A binder for this site on prostamide/prostaglandin F synthase from Pterygota has to cover exposed hydrophobic side chains on helices while also accommodating nearby arginines and glycine-rich loops, whose backbone groups need hydrogen-bond partners.

Target sequence: MVDLTNISQNKIKNLTTGEVVPLESLWKDQTVVIVFFRRWGCMLCRVWAKEVSAIADLLKEHNVKLIGVGVEDFDSQEFVDGKFFKGELYVDIDKKTYAGLGFKRYNYFSVIASLFSGESRAAINKGRELKVSGNYKGDGLQNGGALVVKEGGKLLYSFKQDGPAQHVKNSKFLEVLGIPIPANIDEKTG

The starting design is a three-helix minibinder of 64 residues: NEEAEFQYVLEVYDKGAAAADEQKELHAEDGLSHEEIVAKAVEQARKEYGDEMDDLLHKIGKYL

This is the structural model for those sequences.
Amino acid sequence: MVDLTNISQNKIKNLTTGEVVPLESLWKDQTVVIVFFRRWGCMLCRVWAKEVSAIADLLKEHNVKLIGVGVEDFDSQEFVDGKFFKGELYVDIDKKTYAGLGFKRYNYFSVIASLFSGESRAAINKGRELKVSGNYKGDGLQNGGALVVKEGGKLLYSFKQDGPAQHVKNSKFLEVLGIPIPANIDEKTG
Amino acid sequence: NEEAEFQYVLEVYDKGAAAADEQKELHAEDGLSHEEIVAKAVEQARKEYGDEMDDLLHKIGKYL
Repeated sequence: MVDLTNISQNKIKNLTTGEVVPLESLWKDQTVVIVFFRRWGCMLCRVWAKEVSAIADLLKEHNVKLIGVGVEDFDSQEFVDGKFFKGELYVDIDKKTYAGLGFKRYNYFSVIASLFSGESRAAINKGRELKVSGNYKGDGLQNGGALVVKEGGKLLYSFKQDGPAQHVKNSKFLEVLGIPIPANIDEKTG
Repeated sequence: NEEAEFQYVLEVYDKGAAAADEQKELHAEDGLSHEEIVAKAVEQARKEYGDEMDDLLHKIGKYL
């Protein structure tokens, strides 16, 4: 069970403005979809960012904020400059939010094994089609996840990655939010 | 350059995926976990790539 009270005061930094706020500020006055990425240079994270960006405008129309959080500040500029993500971007500067949410951390071999799964192979092929590349920088052992948090702090949905390519489908986010699901939304990127 | 290295890592990845498929088929009825199958594929690839295999695996895990 994910417990938001234990991590609500953890500090995050807005990558555009440099402002440091507690994590709970993200859902204080607005319902939010939060994607917690692996390292910034991850090809598969960049694919996920492009996938979820396909619903950015729809979320905005329904007064839902789209947020991306990174595990570290290191090498964030390339991700920002690549325009992979249409939501607001933050970094977990306290460096304890991922553990506090129970997101998995792999040893080196487990990362390698997960990358050869059928799910990962499909996601890597999608990245090739989208011409998304990556780099080797950052902490590759930390998996991410996602949250949907209702305005005021009620947890509506949580997801913990079991591997680098395991992404929440956009239709799932929209279902949780009660937003009508457009045709083919899970096949689109933004 | 970094982009060329990334594309090379993808090529090595594809070969590794094919090796894993081969090991999965070879051991289909042995009850091996996915991690055990990947370990066998890595062992087989090490015979071909020698000492470079550790560097290639490191790059796969770091780039992807």

All structures here are computed models of the complex, and the binding outcomes are predicted from them rather than measured.

Initially, binder helix 1 runs along target L115, F116, R121, I124 and R128. Helix 2 meets target F109, A113 and F116, while helix 3 and the C-terminus reach target R39, M43, Y108 and Y136.

## Mutant 1: A45V

A45V is predicted to improve binding and becomes part of the parent sequence. Neither alanine nor valine at this helix 2 position keeps contact with the target. Elsewhere, binder K59 now rests against target Y136, and binder Y63 and L64 form backbone hydrogen bonds with target M43 and L44, respectively, while Y63 loses its bond to target R39. The larger side chain may adjust the binder's internal packing and so reposition its C-terminus.

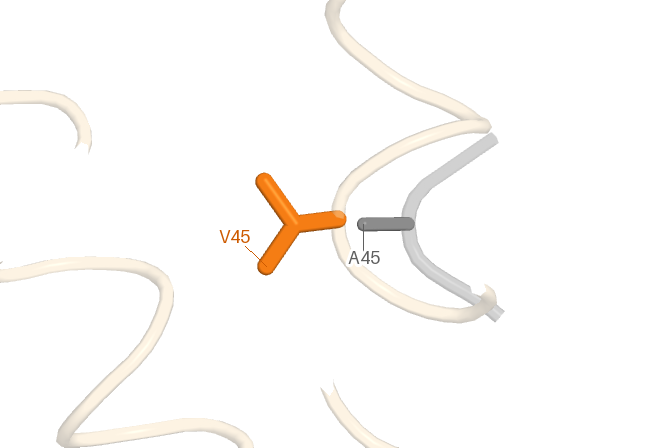
A45V is shown with the old side chain gray and the new one orange; target residues, blue in close-ups, are too distant to appear. Throughout, dashed lines are the polar contacts of just the one model drawn; a bond that most other predictions lack is treated as absent in the text.

## Mutant 2: A17D

With A17D, predicted binding is sharply reduced. The helix 1 alanine sits against target F116 and R121, whereas the mutant has no reliable placement. Although aspartate could pair with arginine, the cost of crowding a charge against phenylalanine probably dominates.

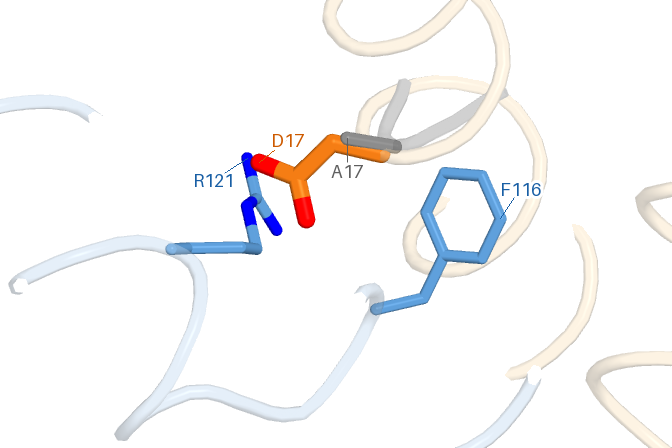
A17D is overlaid on the parent pose beside target F116 and R121.

## Mutant 3: Y13D

Y13D gives a far poorer predicted binder. This helix 1 tyrosine lies against target L115, F116 and I124 and hydrogen-bonds to the L115 backbone. Aspartate yields no convincing complex, plausibly because it is too short for that bond and too polar for the patch.

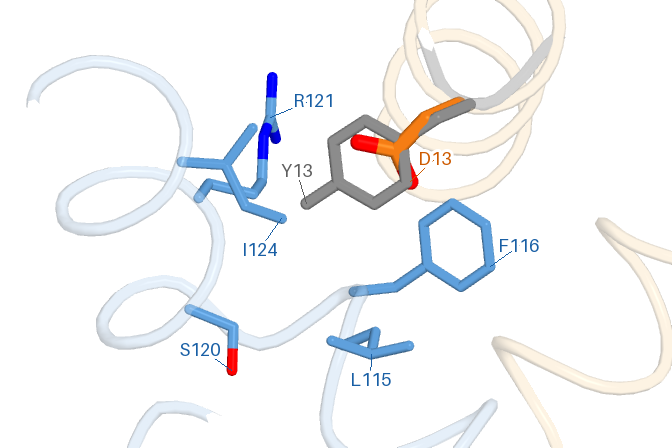
Y13D is overlaid on the parent pose near target L115, F116 and I124.

## Mutant 4: D14T and H58V

Together, D14T and H58V are predicted to impair binding severely. In the parent sequence, D14 on helix 1 forms a salt bridge with target R128, and H58 on helix 3 packs and hydrogen-bonds with target Y108 and Y136. The mutant cannot be placed with confidence. Losing the charge, the ring or both could be responsible.

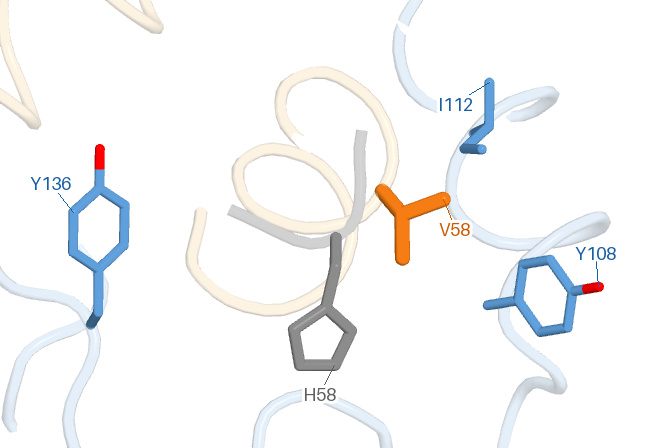
H58V is shown with target Y108, I112 and Y136.

## Mutant 5: Y13W

Y13W is predicted to be highly damaging. No dependable arrangement replaces the tyrosine's contacts with target L115, F116 and I124. Tryptophan is bulkier and lacks the hydroxyl suited to the L115 backbone, which suggests that aromatic character alone is insufficient.

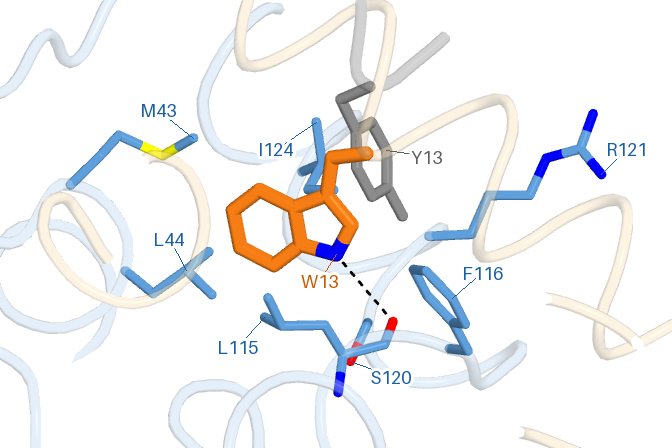
Y13W is shown among target M43, L115, F116 and I124.

## Mutant 6: F6Y

F6Y is predicted to diminish binding greatly. The helix 1 phenylalanine nestles against target M43, S133 and G134, but with tyrosine the binding mode is uncertain. The added hydroxyl may find neither room nor a hydrogen-bond partner there.

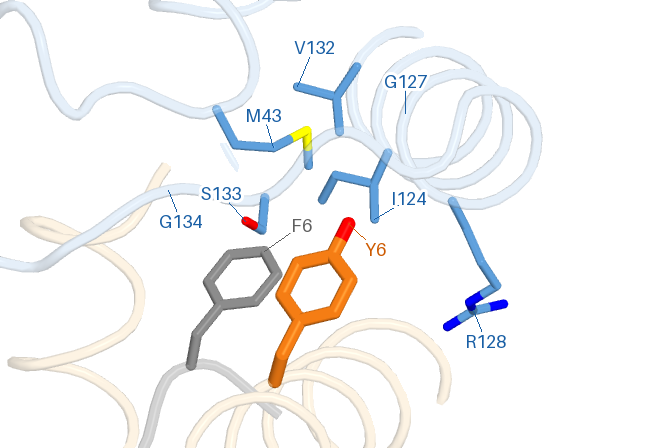
F6Y is shown with target M43, V132, S133 and G134.

## Mutant 7: Y13V and E35I

The mutant carrying Y13V and E35I is a much poorer predicted binder. V13 contacts target L115, S120 and R121, giving up F116, I124 and the backbone hydrogen bond. On helix 2, E35 grazes target F109, S110 and A113, while I35 brushes only S110.

The whole binder shifts: its E3 and F6 leave the target loop around S133 for R128, and its L10 meets target R121. Loss of the tyrosine anchor could explain the slide, but neither substitution is tested alone.

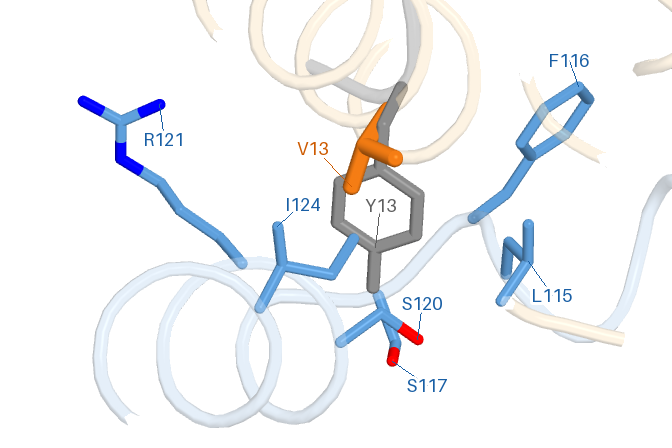
Y13V is shown near target L115, S120 and R121, with the parent binder overlaid on the new pose.

## Mutant 8: F6M and L64G

Combining F6M with L64G greatly reduces predicted binding. The parent's F6 and terminal L64 both touch target M43, and L64 also bonds to the backbone of target L44. The mutant's contacts are unresolved. Methionine lacks the flat ring, while glycine removes a side chain and loosens the backbone, so either could undermine this region.

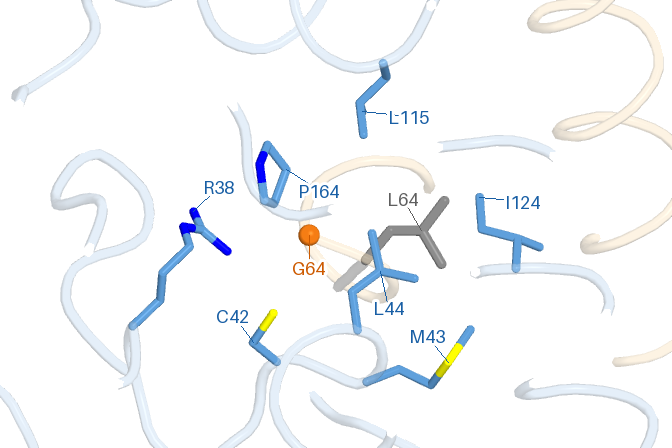
L64G is shown with target M43, L44, L115 and I124.

## Mutant 9: L10Q

L10Q is predicted to impair binding heavily. The helix 1 leucine only skims target I124 and R128, yet glutamine leaves no trustworthy pose. Such light contacts do not explain the size of the loss, though leucine may help keep water away from neighboring hydrophobic groups.

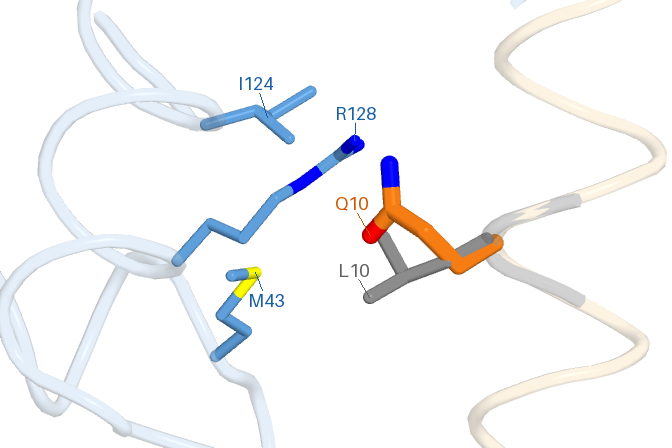
L10Q is overlaid on the parent pose beside target M43, I124 and R128.

## Mutant 10: E3D and L10A

With E3D and L10A, predicted binding is again much reduced. The parent's E3, on helix 1, hydrogen-bonds to target S133, and its L10 lightly touches target I124 and R128. Shortening both leaves the complex ill defined. Lost reach is a possible cause at either position.

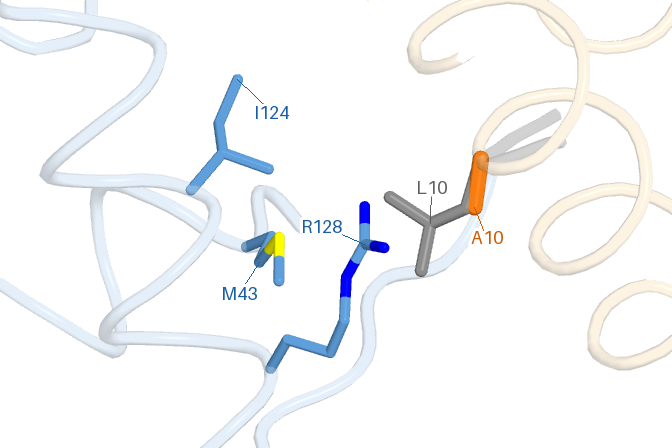
L10A is overlaid on the parent pose near target M43, I124 and R128.

## Mutant 11: E35W and K59I

The pair E35W and K59I is predicted to be very damaging. Binder E35 has marginal contact with target F109, S110 and A113, and binder K59 leans on target Y136. Making both hydrophobic produces no credible docking, and their separate effects are unknown.

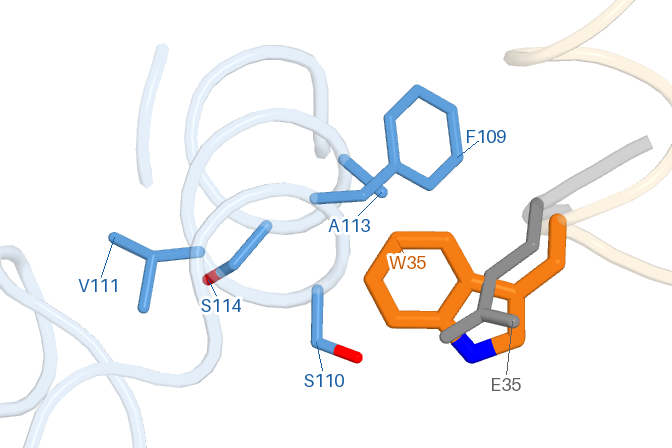
E35W is overlaid on the parent pose by target F109, S110 and A113.

## Mutant 12: Y13E

Y13E makes a far poorer predicted binder. Glutamate reaches further than aspartate but likewise gives no settled pose. It offers a charge where tyrosine lays a ring against target L115, F116 and I124, a likely mismatch with that nonpolar surface.

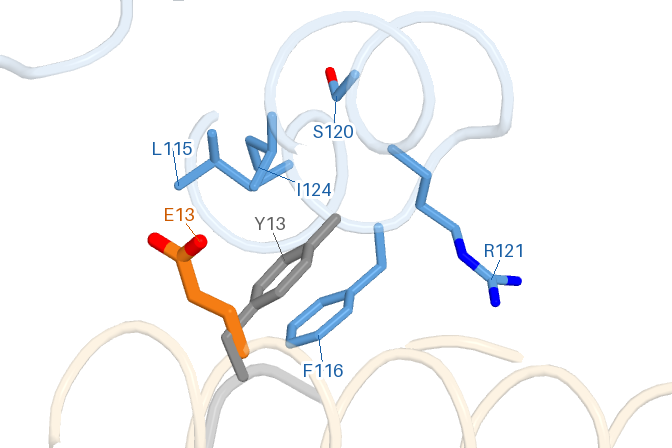
Y13E is overlaid on the parent pose among target L115, F116 and I124.

## Mutant 13: E35K

E35K is predicted to diminish binding steeply. The glutamate's glancing contacts with target F109, S110 and A113 do not explain why the lysine mutant lacks a reliable pose. Reversing the charge might disturb the start of helix 2 or be unfavorable near an arginine-rich site.

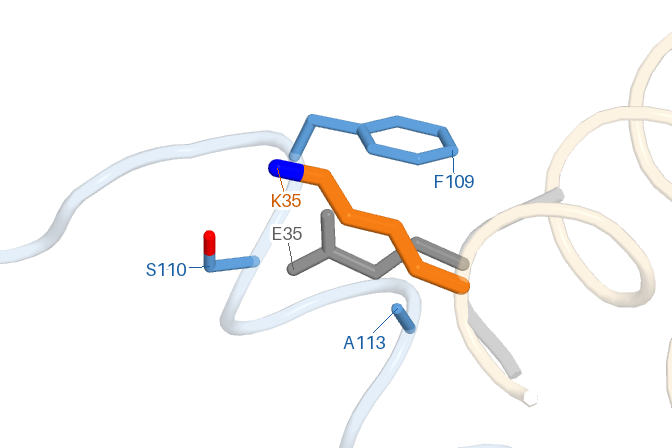
E35K is overlaid on the parent pose beside target F109, S110 and A113.

## Mutant 14: L10Q and Y13W

When L10Q and Y13W are combined, predicted binding is severely reduced. The original side chains both lie by target I124, and the new ones cannot be located reliably. Each substitution is also unfavorable alone, and neither appears to compensate for the other.

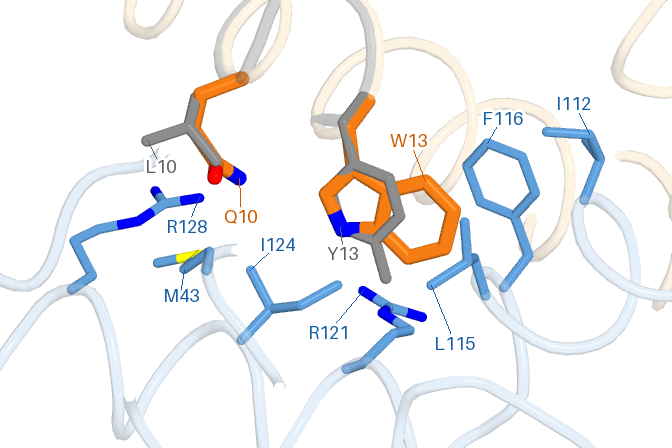
L10Q and Y13W are overlaid on the parent pose near target L115, F116, I124 and R128.

## Mutant 15: Y63H

Y63H is predicted to be tolerated, with binding essentially unchanged, and is not carried forward. At the end of helix 3, histidine retains the backbone bond to target M43 and the packing against N135 and Y136, losing the contact with G134. A smaller ring apparently does much the same job.

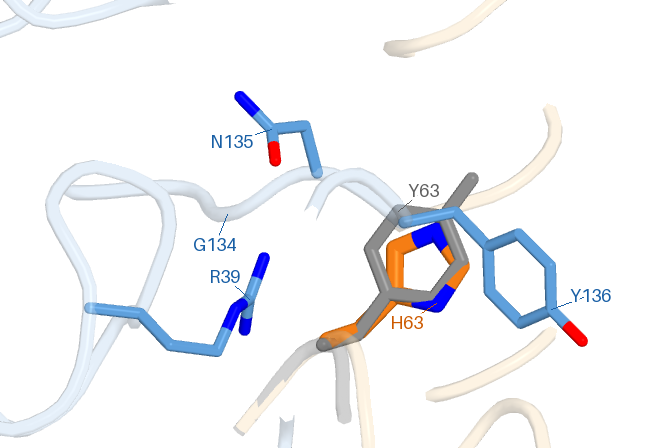
Y63H is shown with target R39, G134, N135 and Y136.

## Mutant 16: V38R and L64Y

V38R with L64Y is predicted to impair binding greatly. Binder V38, on helix 2, fits against target F109, A113 and F116, while binder L64 adjoins target M43 and L44. No well-defined complex emerges for the mutant. A long, charged residue in the hydrophobic patch or crowding at the terminus could be to blame.

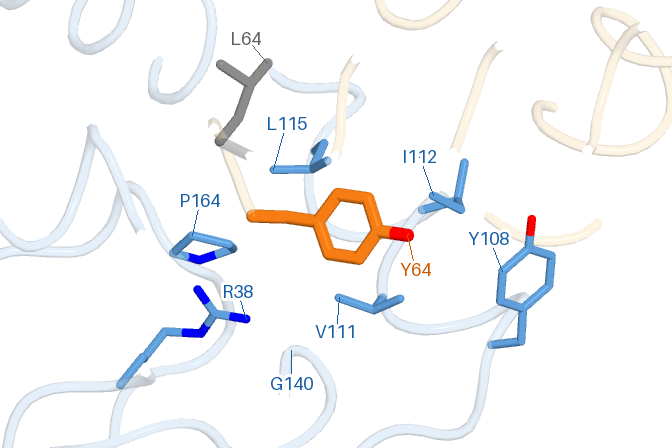
L64Y is shown with target R38, Y108, I112 and L115.

## Mutant 17: E3A

E3A yields a much poorer predicted binder. Alanine cannot make the glutamate's hydrogen bond to target S133, and the binder's placement becomes uncertain. That bond may matter in this parent sequence, although lost negative charge or an effect on the start of helix 1 could also contribute.

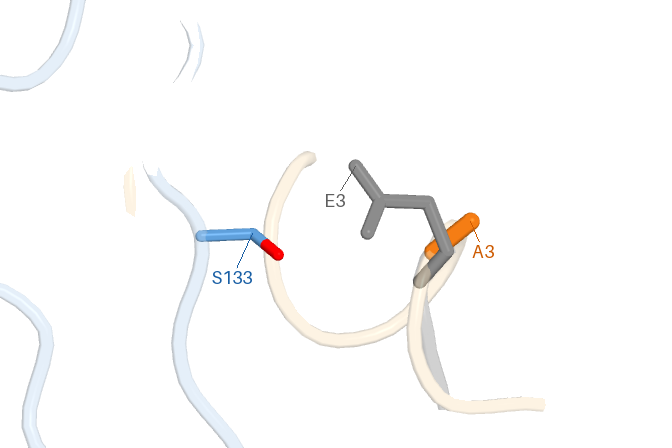
E3A is overlaid on the parent pose next to target S133.

## Mutant 18: Y8R and A20V

Y8R and A20V together are predicted to boost binding, and both are kept. On helix 1, neither Y8 nor R8 holds a target contact. A20 has none either, but V20 reaches target F116, and binder L64 gains contact with target I124. Fuller coverage of F116 is a plausible explanation, though a contribution from Y8R cannot be excluded.

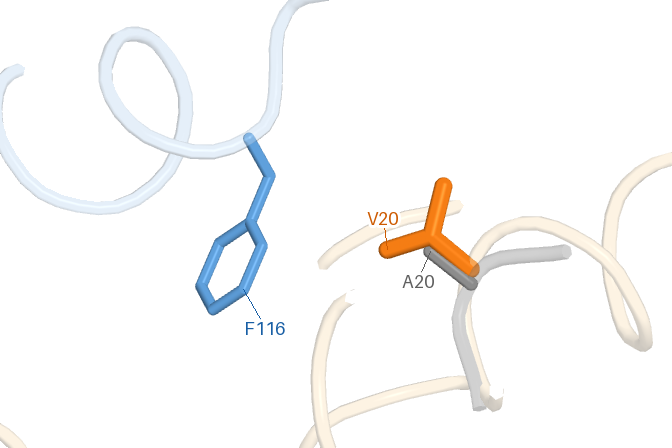
A20V is shown beside target F116.

## What the predictions favor

The best design carries Y8R, A20V and A45V and is a far better predicted binder than the start: NEEAEFQRVLEVYDKGAAAVDEQKELHAEDGLSHEEIVAKAVEQVRKEYGDEMDDLLHKIGKYL

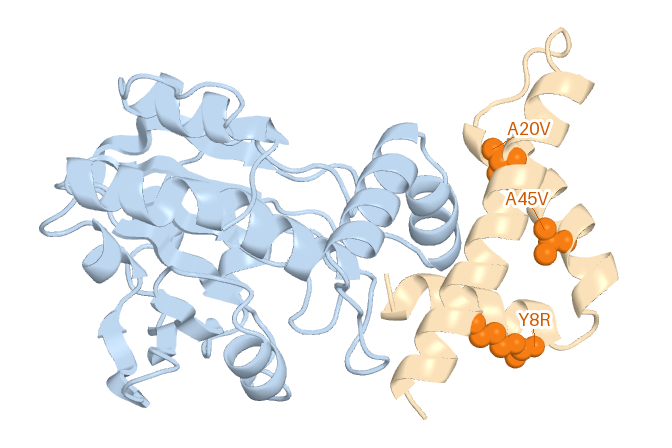
The final complex shows the target in pale blue and the binder in pale orange, with side chains that differ from the start as orange spheres.

The predictions favor close-fitting nonpolar coverage of target F116, supplied by binder Y13, A17, V20, H34 and V38. Position 13 has the strongest evidence: every replacement tried fares much worse than tyrosine, which combines packing with a hydrogen bond to the target L115 backbone. Phenylalanine is preferred at binder position 6, leucine at 10 and a small uncharged residue at 17. Support for valine at 20 and 38 and leucine at 64 comes only from contacts and paired substitutions.

Around this center, the modeled interface pairs binder D14 and D21 with target R128 and R121, and fastens the binder's C-terminal backbone to target M43 and L44. Binder position 63 accepts tyrosine or histidine, and valine at 45 seems to help indirectly. Glutamates at binder positions 3 and 35 are worth retaining, even though neither has a steady contact in the final model.

The predictions argue against placing acidic residues on the hydrophobic patch, enlarging the aromatic side chains at binder positions 6 and 13, or assuming that a residue with little target contact is free to change.